The target is the Myb/SANT-like DNA-binding domain-containing protein of Alligator mississippiensis.

Target sequence: MSQKAKASSMELTPQEDDTFDACGHNWTQEELEDLINFWSEERIIDRLESRRNKPVYVEIAKGMQVRGHNRDWTQVYCKIKSLRSAFYRAKDANSF

Starting minibinder sequence: EEEEEEGLSPEQRRARRFRRRVRRIVRRVAREAGLPQSVVLELKAAVIEMSRLARRGRMSEEEAEEFVLELVRLVQRAAEAAQ

In silico complex, binder last:
């Protein structure tokens, strides 16, 4: 009935629904640029399609840290998911 | 003709051509219109996601390309109206 499993709380924490940029505060333009550059690499895109893609997010986070950004793999994962959600909202909101 | 074809599936080659084509358009528009980098980055993320949808069969490659081009045109119009 109203007793929900605790599993749903895991999706609330990394989600963007309640908090703008819940994936870590104040993503700067430089951080976003580096994230997008890593995400857009063909090897990264291909490996993100596999079921076991957590190591890919870890690899992106390592690259971010080498460039001086304080972002771990969960923040990277959450931000990419946030960007995807923003895309789908824009696609649905207007008749582009 | 100087594309990276070795070791790629036909789907991967299509997705790479799509991303290259749209990325080139986004770069040109961003430079000419002086778009904010945050907007350019969101457009780049959209290109990645549309390529993924097309590869998974959830949207045709042509639909994905048209949507991204429409996004670019909307941003271009907004930038022209602001100036």
């Amino acid at each position: 009935m109203s007793q929900k499993a605790k599993a749903s709380s895991m999706e609330l924490t990394p989600q963007e629904d309640d908090t703008f940029d819940a994936c870590g505060h104040n993503w700067t333009q430089e951080e976003l640029e580096d994230l997008i550059n890593f995400w857009s690499e063909e090897r990264i895109i291909d490996r993100l399609e596999s079921r076991r893609n957590k190591p890919v997010y870890v690899e992106i986070a390592k690259g971010m840290q080498v460039r001086g950004h304080n972002r771990d793999w969960t923040q990277v994962y959450c931000k990419i998911k946030s960007l995807r959600s923003a895309f789908y909202r824009a696609k649905d909101a207007n008749s582009f | 003709e100087e594309e990276e074809e070795e070791g790629l599936s036909p789907e991967q080659r299509r997705a790479r051509r799509f991303r290259r084509r749209v990325r080139r358009i986004v770069r040109r528009v961003a430079r000419e219109a002086g778009l904010p980098q945050s907007v350019v980055l969101e457009l780049k993320a959209a290109v990645i996601e549309m390529s993924r949808l097309a590869r998974r069969g959830r949207m045709s490659e042509e639909e994905a390309e048209e949507f991204v081009l429409e996004l670019v045109r909307l941003v271009q119009r907004a930038a022209e109206a602001a100036q």

All structures and effects described here come from a prediction model, not from measurement, and real binding may differ.

The first mutant combined Arg19Val and Glu49Gln, and it ranked lower than the starting design. In the binder's first helix, Arg19 had formed a salt bridge with target Glu42 and lain against Ile45. In its second helix, Glu49 had paired with target Arg84, hydrogen-bonded to Tyr88 and touched Phe87. The model could not place the mutant with confidence, perhaps because both charge pairs were gone.

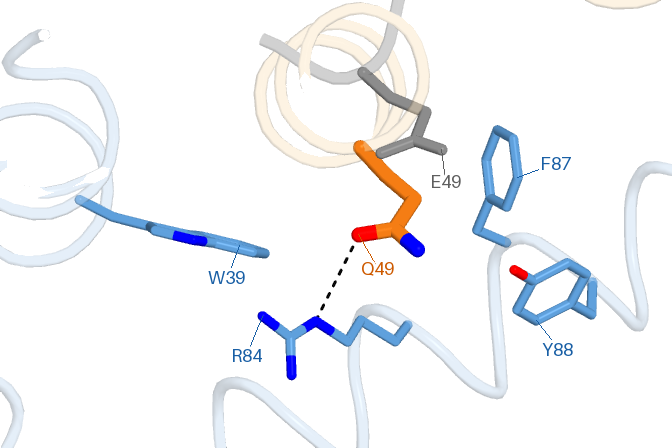
Glu49Gln is shown with the old side chain in gray, the new one in orange, and target Trp39, Arg84, Phe87 and Tyr88 in blue. Only one of the repeated predictions is pictured each time, with dashes for its possible hydrogen bonds; a bond that most other predictions lack is treated as absent in the text.

With Arg19Lys and Glu49Trp, predicted affinity fell relative to the start. Lysine kept the positive charge at binder position 19 but lacked arginine's broad hydrogen-bonding group, while tryptophan put a large, rigid ring where an acid had met target Arg84. No reliable complex emerged, so neither explanation could be checked.

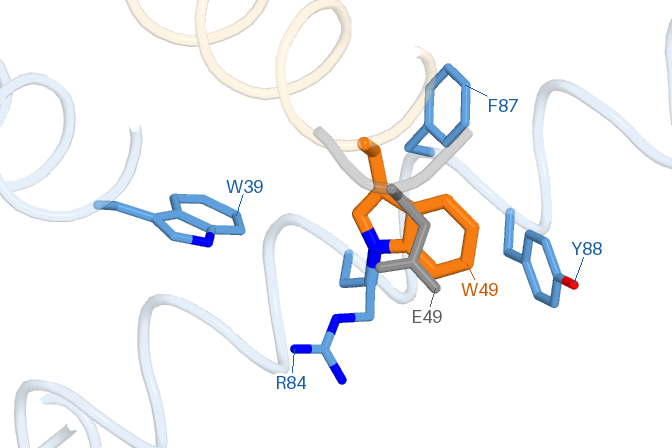
Glu49Trp is shown among target Trp39, Arg84, Phe87 and Tyr88.

Glu42Phe with Glu49Met ranked higher than the start and became the best design so far. The binder's Glu42, in the second helix, had made no lasting contact, whereas Phe42 rested on target Phe87. Met49 gave up the salt bridge and hydrogen bond but stayed against target Arg84, Phe87 and Tyr88 and also reached Trp39. Binder Arg19 gained a salt bridge to target Asp46, although a few packing contacts elsewhere were lost. Covering the aromatic patch with nonpolar side chains probably outweighed the lost polar bonds, but the credit could not be divided between the mutations.

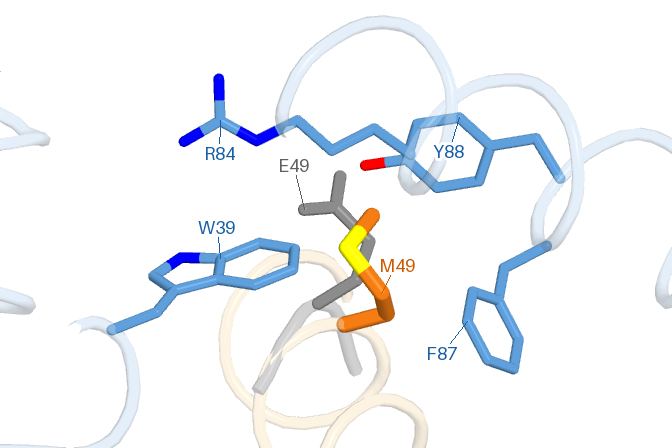
Glu49Met is shown with target Trp39, Arg84, Phe87 and Tyr88.

Ala46Asn and Leu53Asn, added to that design, made it much less likely to bind, by the model. Both lay in the binder's second helix, where Ala46 had grazed target Phe87 and Leu53 had leaned on Tyr88 and Lys91. The mutant's placement was uncertain. Asparagine is polar and a poor helix former, so two of them may have harmed both the nonpolar face and the helix beneath it.

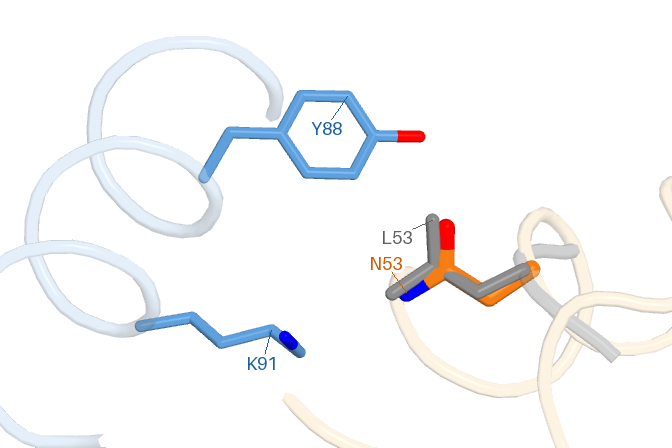
Leu53Asn is shown near target Tyr88 and Lys91, with the mutant overlaid on the earlier design's pose.

The predicted effect of Arg16Gln with Phe42Leu was strongly negative. Arg16, in the binder's first helix, had lain along target Glu42 and formed a salt bridge with Asp46, which neutral glutamine could not do. Leucine offered target Phe87 a smaller, nonaromatic surface than the binder's Phe42 had. Either loss could explain why the model found no convincing arrangement.

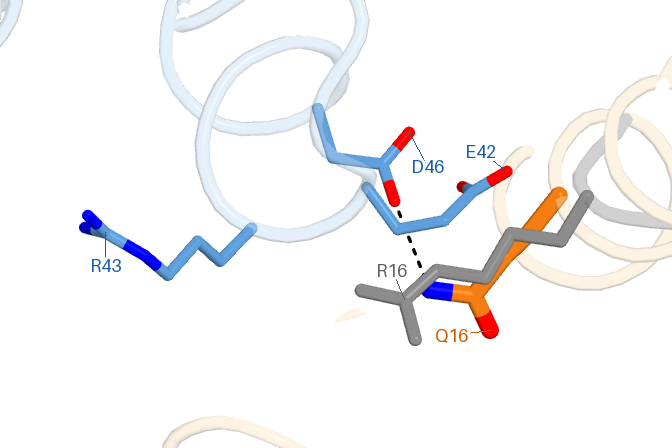
Arg16Gln is shown beside target Glu42, Arg43 and Asp46.

A mutant carrying Arg19Lys and Ala46Thr ranked far lower than the best design so far. Binder Arg19 had been bridging target Glu42 and Asp46, a job that suits a forked guanidinium group better than lysine's single amine. Threonine added a branched side chain, less favorable in a helix, close to target Phe87. These remained possible causes only, since the complex was not dependably modelled.

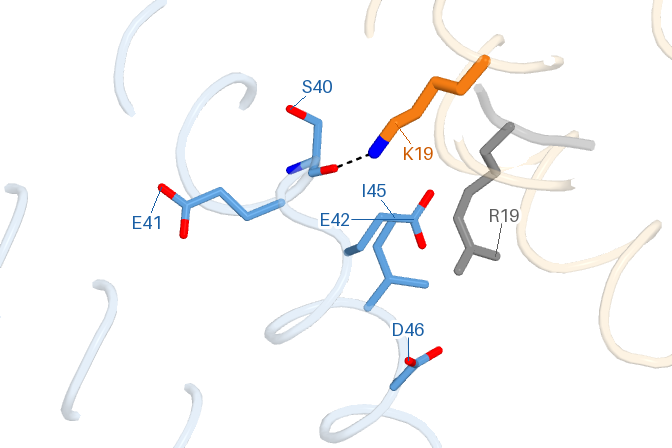
Arg19Lys is shown with target residues including Glu42, Ile45 and Asp46.

Predicted affinity dropped sharply with Arg16His and Phe42Met, and the docking became uncertain. Histidine, short and mostly neutral, was unlikely to preserve the salt bridge from binder position 16 to target Asp46. Methionine kept binder position 42 nonpolar but removed the ring that had met target Phe87. Because the same two positions had changed together before, their contributions stayed entangled.

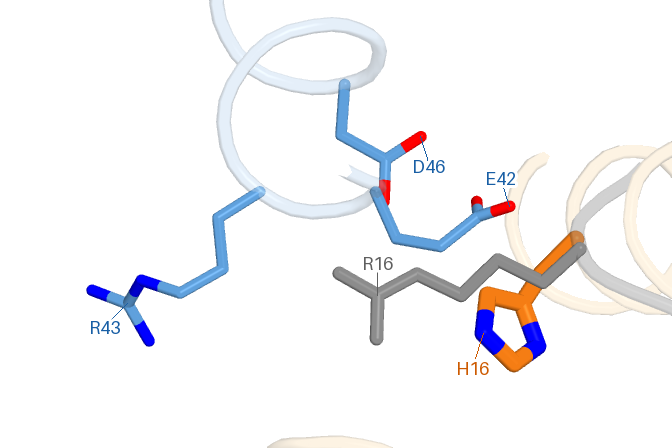
Arg16His is shown next to target Glu42, Arg43 and Asp46.

Ile48Met together with Met49Phe had a large negative predicted effect. In the binder's second helix, Ile48 had sat against target Trp39 and Ser40, and Met49 against Trp39, Arg84, Phe87 and Tyr88. Both replacements were hydrophobic, yet the model produced no trustworthy complex. This suggested that shape mattered here as well: a rigid ring may not follow the surface as methionine can.

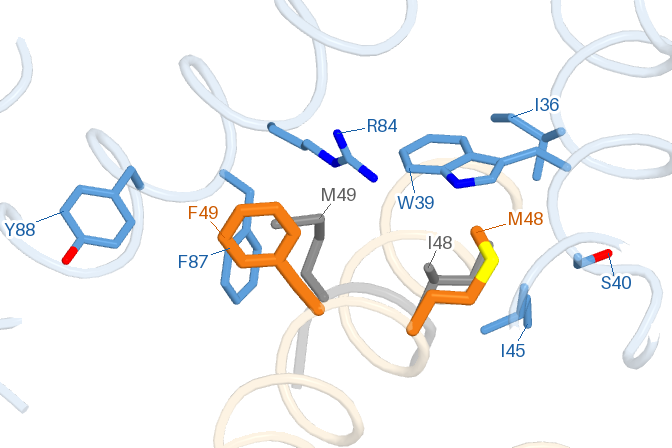
Met49Phe and Ile48Met are shown with target residues including Trp39, Ser40, Arg84, Phe87 and Tyr88.

Predicted affinity rose greatly with Met50Leu and Leu71Phe, and this mutant became the best design so far. Met50, in the binder's second helix, had touched target Lys91, while Leu50 settled on Phe87. Binder Leu53 also reached Phe87, and Ala45 and Ile48 regained contact with target Trp39 and Ile45, respectively, though a few other contacts faded. Position 71, in the binder's third helix, had no consistent target contact before or after. Closer packing around Phe87 was a plausible cause, but Phe71 may have helped indirectly by supporting the binder's fold.

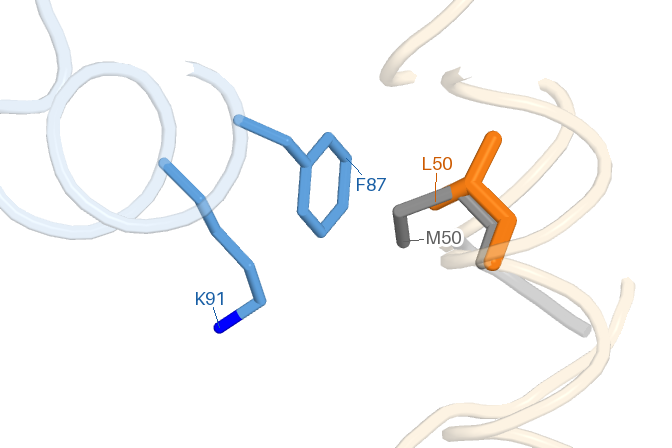
Met50Leu is shown with target Phe87 and Lys91.

Arg52His with Phe67Leu ranked lower than the new best design. Binder Arg52, in the second helix, had formed a salt bridge with target Glu49 despite lying near the like charge of Arg84, and histidine replaced that bridge with a hydrogen bond. In the third helix, Phe67 had covered target Phe87 and Lys91, but Leu67 kept only Lys91. Binder Phe71 picked up both contacts, apparently without making up for the lost ring, the lost charge pair or both.

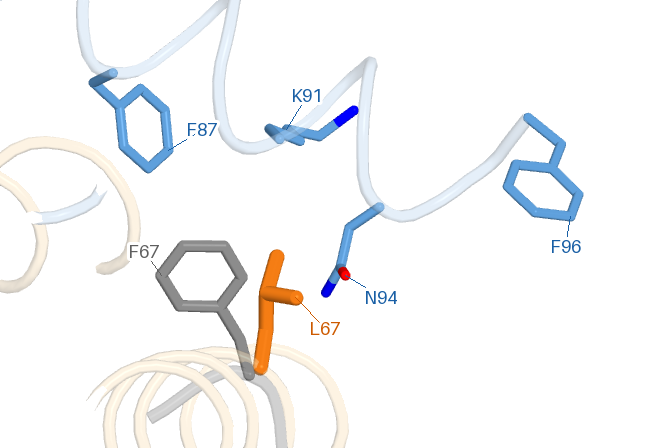
Phe67Leu is shown near target Phe87, Lys91, Asn94 and Phe96.

By the model, the mutant with Arg16Asp and Arg55Phe was far less likely to bind. Aspartate put a negative charge where binder Arg16 had met target Glu42 and Asp46, which would be expected to repel it. Arg55, in the second helix, had only brushed target Asp46 and Glu49, but phenylalanine removed another positive charge from that acidic neighborhood. The binder was left without a well-defined position.

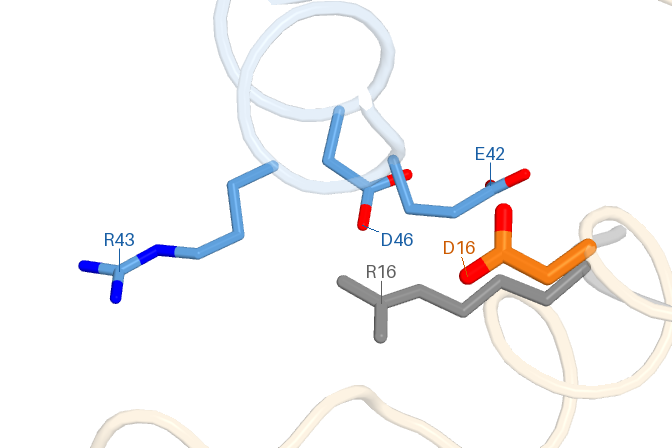
Arg16Asp is shown by target Glu42, Arg43 and Asp46, with the mutant superimposed on the earlier design's pose.

Arg19Trp plus Met49Trp ranked much lower, and the modelled complex was unreliable. Tryptophan at binder position 19 could not reproduce the salt bridges to target Glu42 and Asp46. At position 49, it may have been too bulky for the space methionine had occupied against target Arg84, Phe87 and Tyr88.

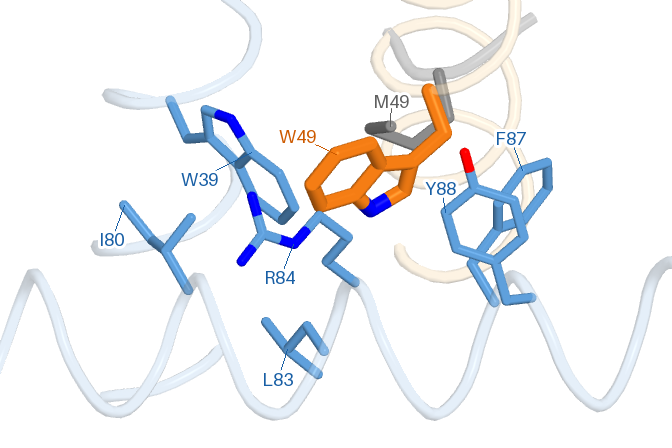
Met49Trp is shown amid target residues including Trp39, Leu83, Arg84, Phe87 and Tyr88.

For Phe42Glu with Met49Phe, the predicted effect was heavily negative. The first mutation restored the binder's original acid in place of a ring that had contacted target Phe87. The second again replaced flexible methionine with a rigid ring beside target Arg84, Phe87 and Tyr88. The model could not settle on a complex, plausibly because two contacts with the same aromatic patch were disturbed at once.

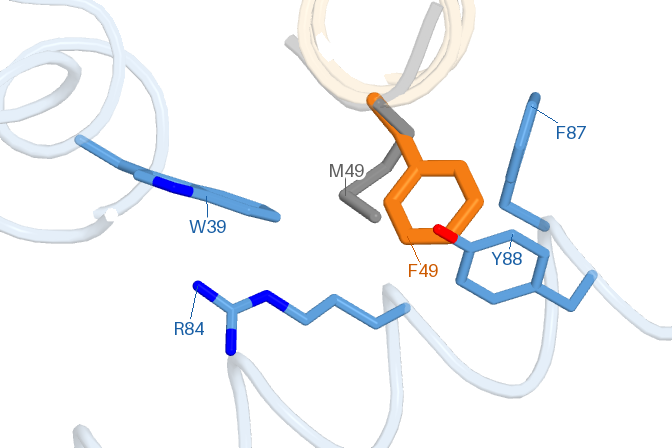
Met49Phe is shown with target Trp39, Arg84, Phe87 and Tyr88, the mutant being laid over the earlier design's pose.

Gln37Glu and Leu50Tyr brought a steep fall in predicted affinity. Gln37, in the binder's second helix, had lightly touched target Gln29 and Glu33, and glutamate held no stable contact, possibly because Glu33 repelled it. Tyr50 lay against target Lys91 instead of Phe87. Binder Ala46 and Leu53 also left Phe87, and Ala45 left Trp39, suggesting that the larger side chain had lifted the helix off the aromatic patch.

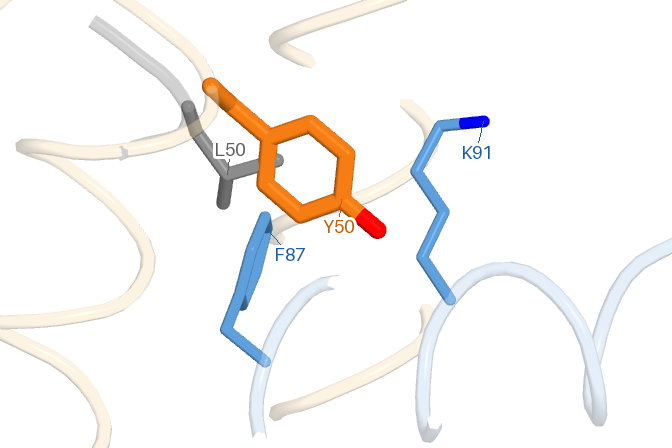
Leu50Tyr is shown beside target Phe87 and Lys91.

The predicted effect of Gln12Lys with Leu74Arg was positive, making this mutant the best design so far. Position 12, in the binder's first helix, only skimmed target Asp46 with either side chain. In the third helix, Leu74 had made no regular contact, but Arg74 reached target Ala93, packing against it and hydrogen-bonding to its backbone. Binder Glu70 gained contact with target Asn94, while Met59 lost Lys91. The extended interface was the more visible explanation, although lysine's charge near Asp46 may also have helped.

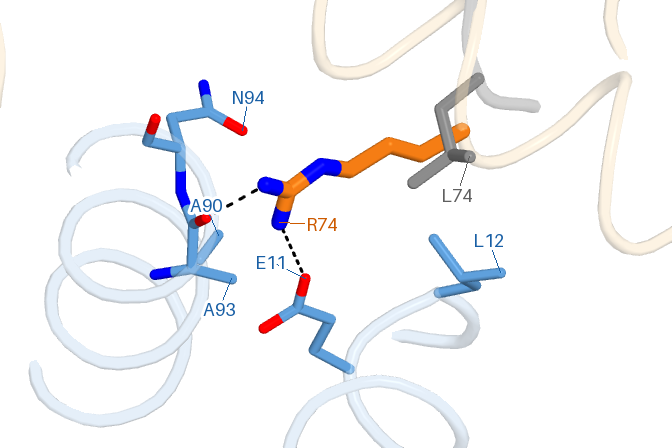
Leu74Arg is shown with target residues including Ala90, Ala93 and Asn94, with the old binder overlaid on the new pose.

Against that design, Arg16Lys with Leu41Phe ranked far lower. Binder Arg16 had paired with both target Glu42 and Asp46, whereas lysine held neither, so positive charge alone did not seem sufficient. Leu41, in the second helix, had fitted against target Leu32, Glu33 and Ile36, and phenylalanine traded Glu33 for Leu83. Salt bridges from binder Arg23 to target Glu42 and from binder Arg55 to target Glu49 also disappeared, hinting that the binder had shifted.

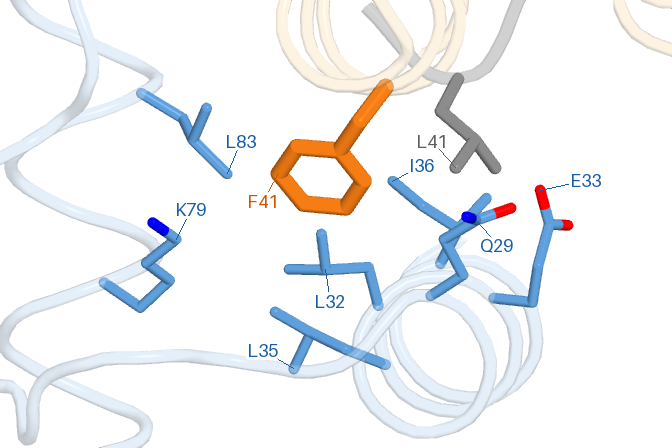
Leu41Phe is shown among target residues including Leu32, Glu33, Ile36 and Leu83.

Arg16Leu and Met49His left the binder much less likely to bind, according to the model, with no credible placement. Leucine at binder position 16 could offer no charge to target Glu42 and Asp46. Histidine put a polar ring where Met49 had contacted target Arg84, Phe87 and Tyr88. Both the acidic and the aromatic patch had therefore probably lost a suitable partner.

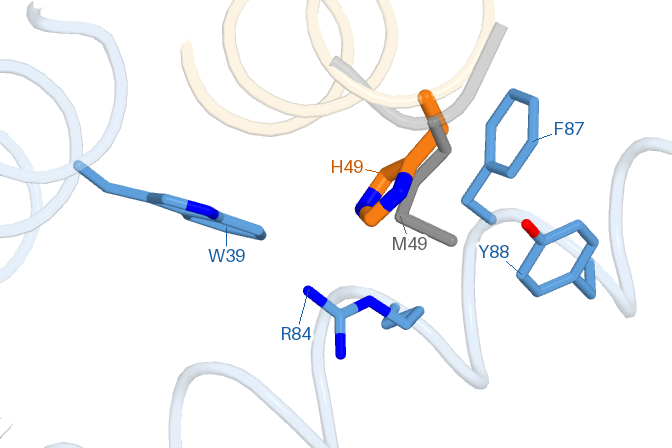
Met49His is shown with target Trp39, Arg84, Phe87 and Tyr88.

With Arg19Ile and Phe71Tyr, predicted affinity fell. Isoleucine at binder position 19 lost the salt bridges to target Glu42 and Asp46 and only grazed Ile45. Binder Phe71 had by then come to rest on target Leu12 and Ala90, and tyrosine kept only Ala90. The salt bridges of binder Arg23 and Arg55 were lost too, and some new packing along the second helix apparently did not compensate.

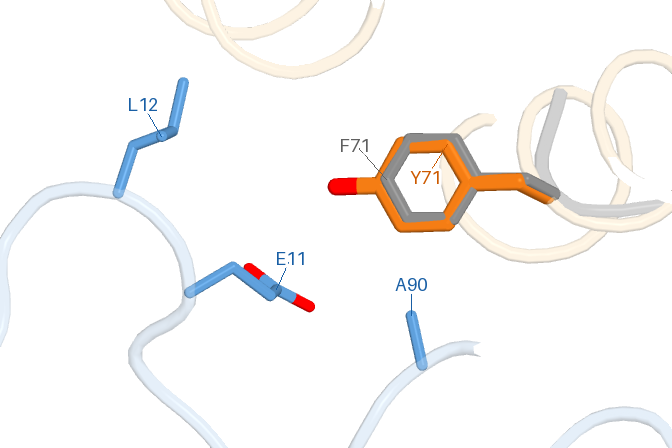
Phe71Tyr is shown near target Glu11, Leu12 and Ala90.

The best design overall carried Gln12Lys, Glu42Phe, Glu49Met, Met50Leu, Leu71Phe and Leu74Arg. It ranked far higher than the start, and its interface was predicted with confidence.

Final sequence: EEEEEEGLSPEKRRARRFRRRVRRIVRRVAREAGLPQSVVLFLKAAVIMLSRLARRGRMSEEEAEEFVLEFVRRVQRAAEAAQ

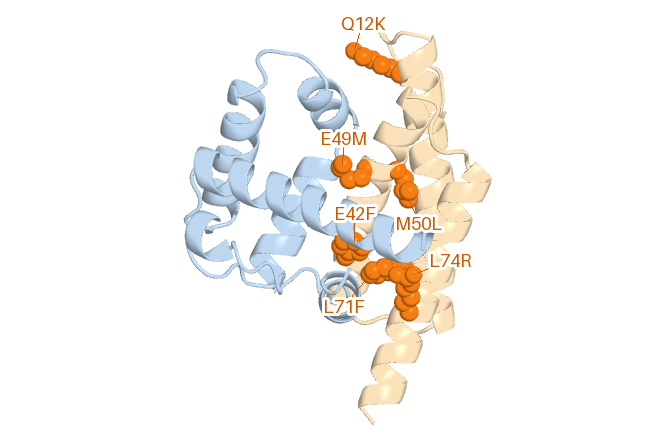
The whole final complex is shown with the target in pale blue, the binder in pale orange and the side chains that differ from the start as orange spheres.

The predictions favored a binder that covered the target's aromatic patch, centered on Phe87, with well-fitted nonpolar side chains. These were phenylalanine at binder positions 42 and 67, flexible methionine at 49, leucine at 50 and 53, and small alanine at 46. Binder Leu41, Ala45 and Ile48 continued this face across target Leu32, Ile36 and Trp39. At the rim, the model favored Phe71 against target Leu12 and Ala90, and Arg74 reaching the backbone of Ala93.

For the target's acidic patch, the predictions favored arginine. Binder Arg16 and Arg19 paired with target Glu42 and Asp46, supported by Arg23, while Arg52 and Arg55 met target Glu49. Every mutant that replaced Arg16 or Arg19 ranked lower, even with lysine.

The model's results argued against rings at binder positions 41, 49 and 50, polar residues at 46 and 53, an acid at 37, and giving up the phenylalanines at 42, 67 and 71. Since every mutant carried two mutations, these preferences were inferred from pairs, and they were best supported where the pattern recurred, at binder positions 16, 19, 42 and 49.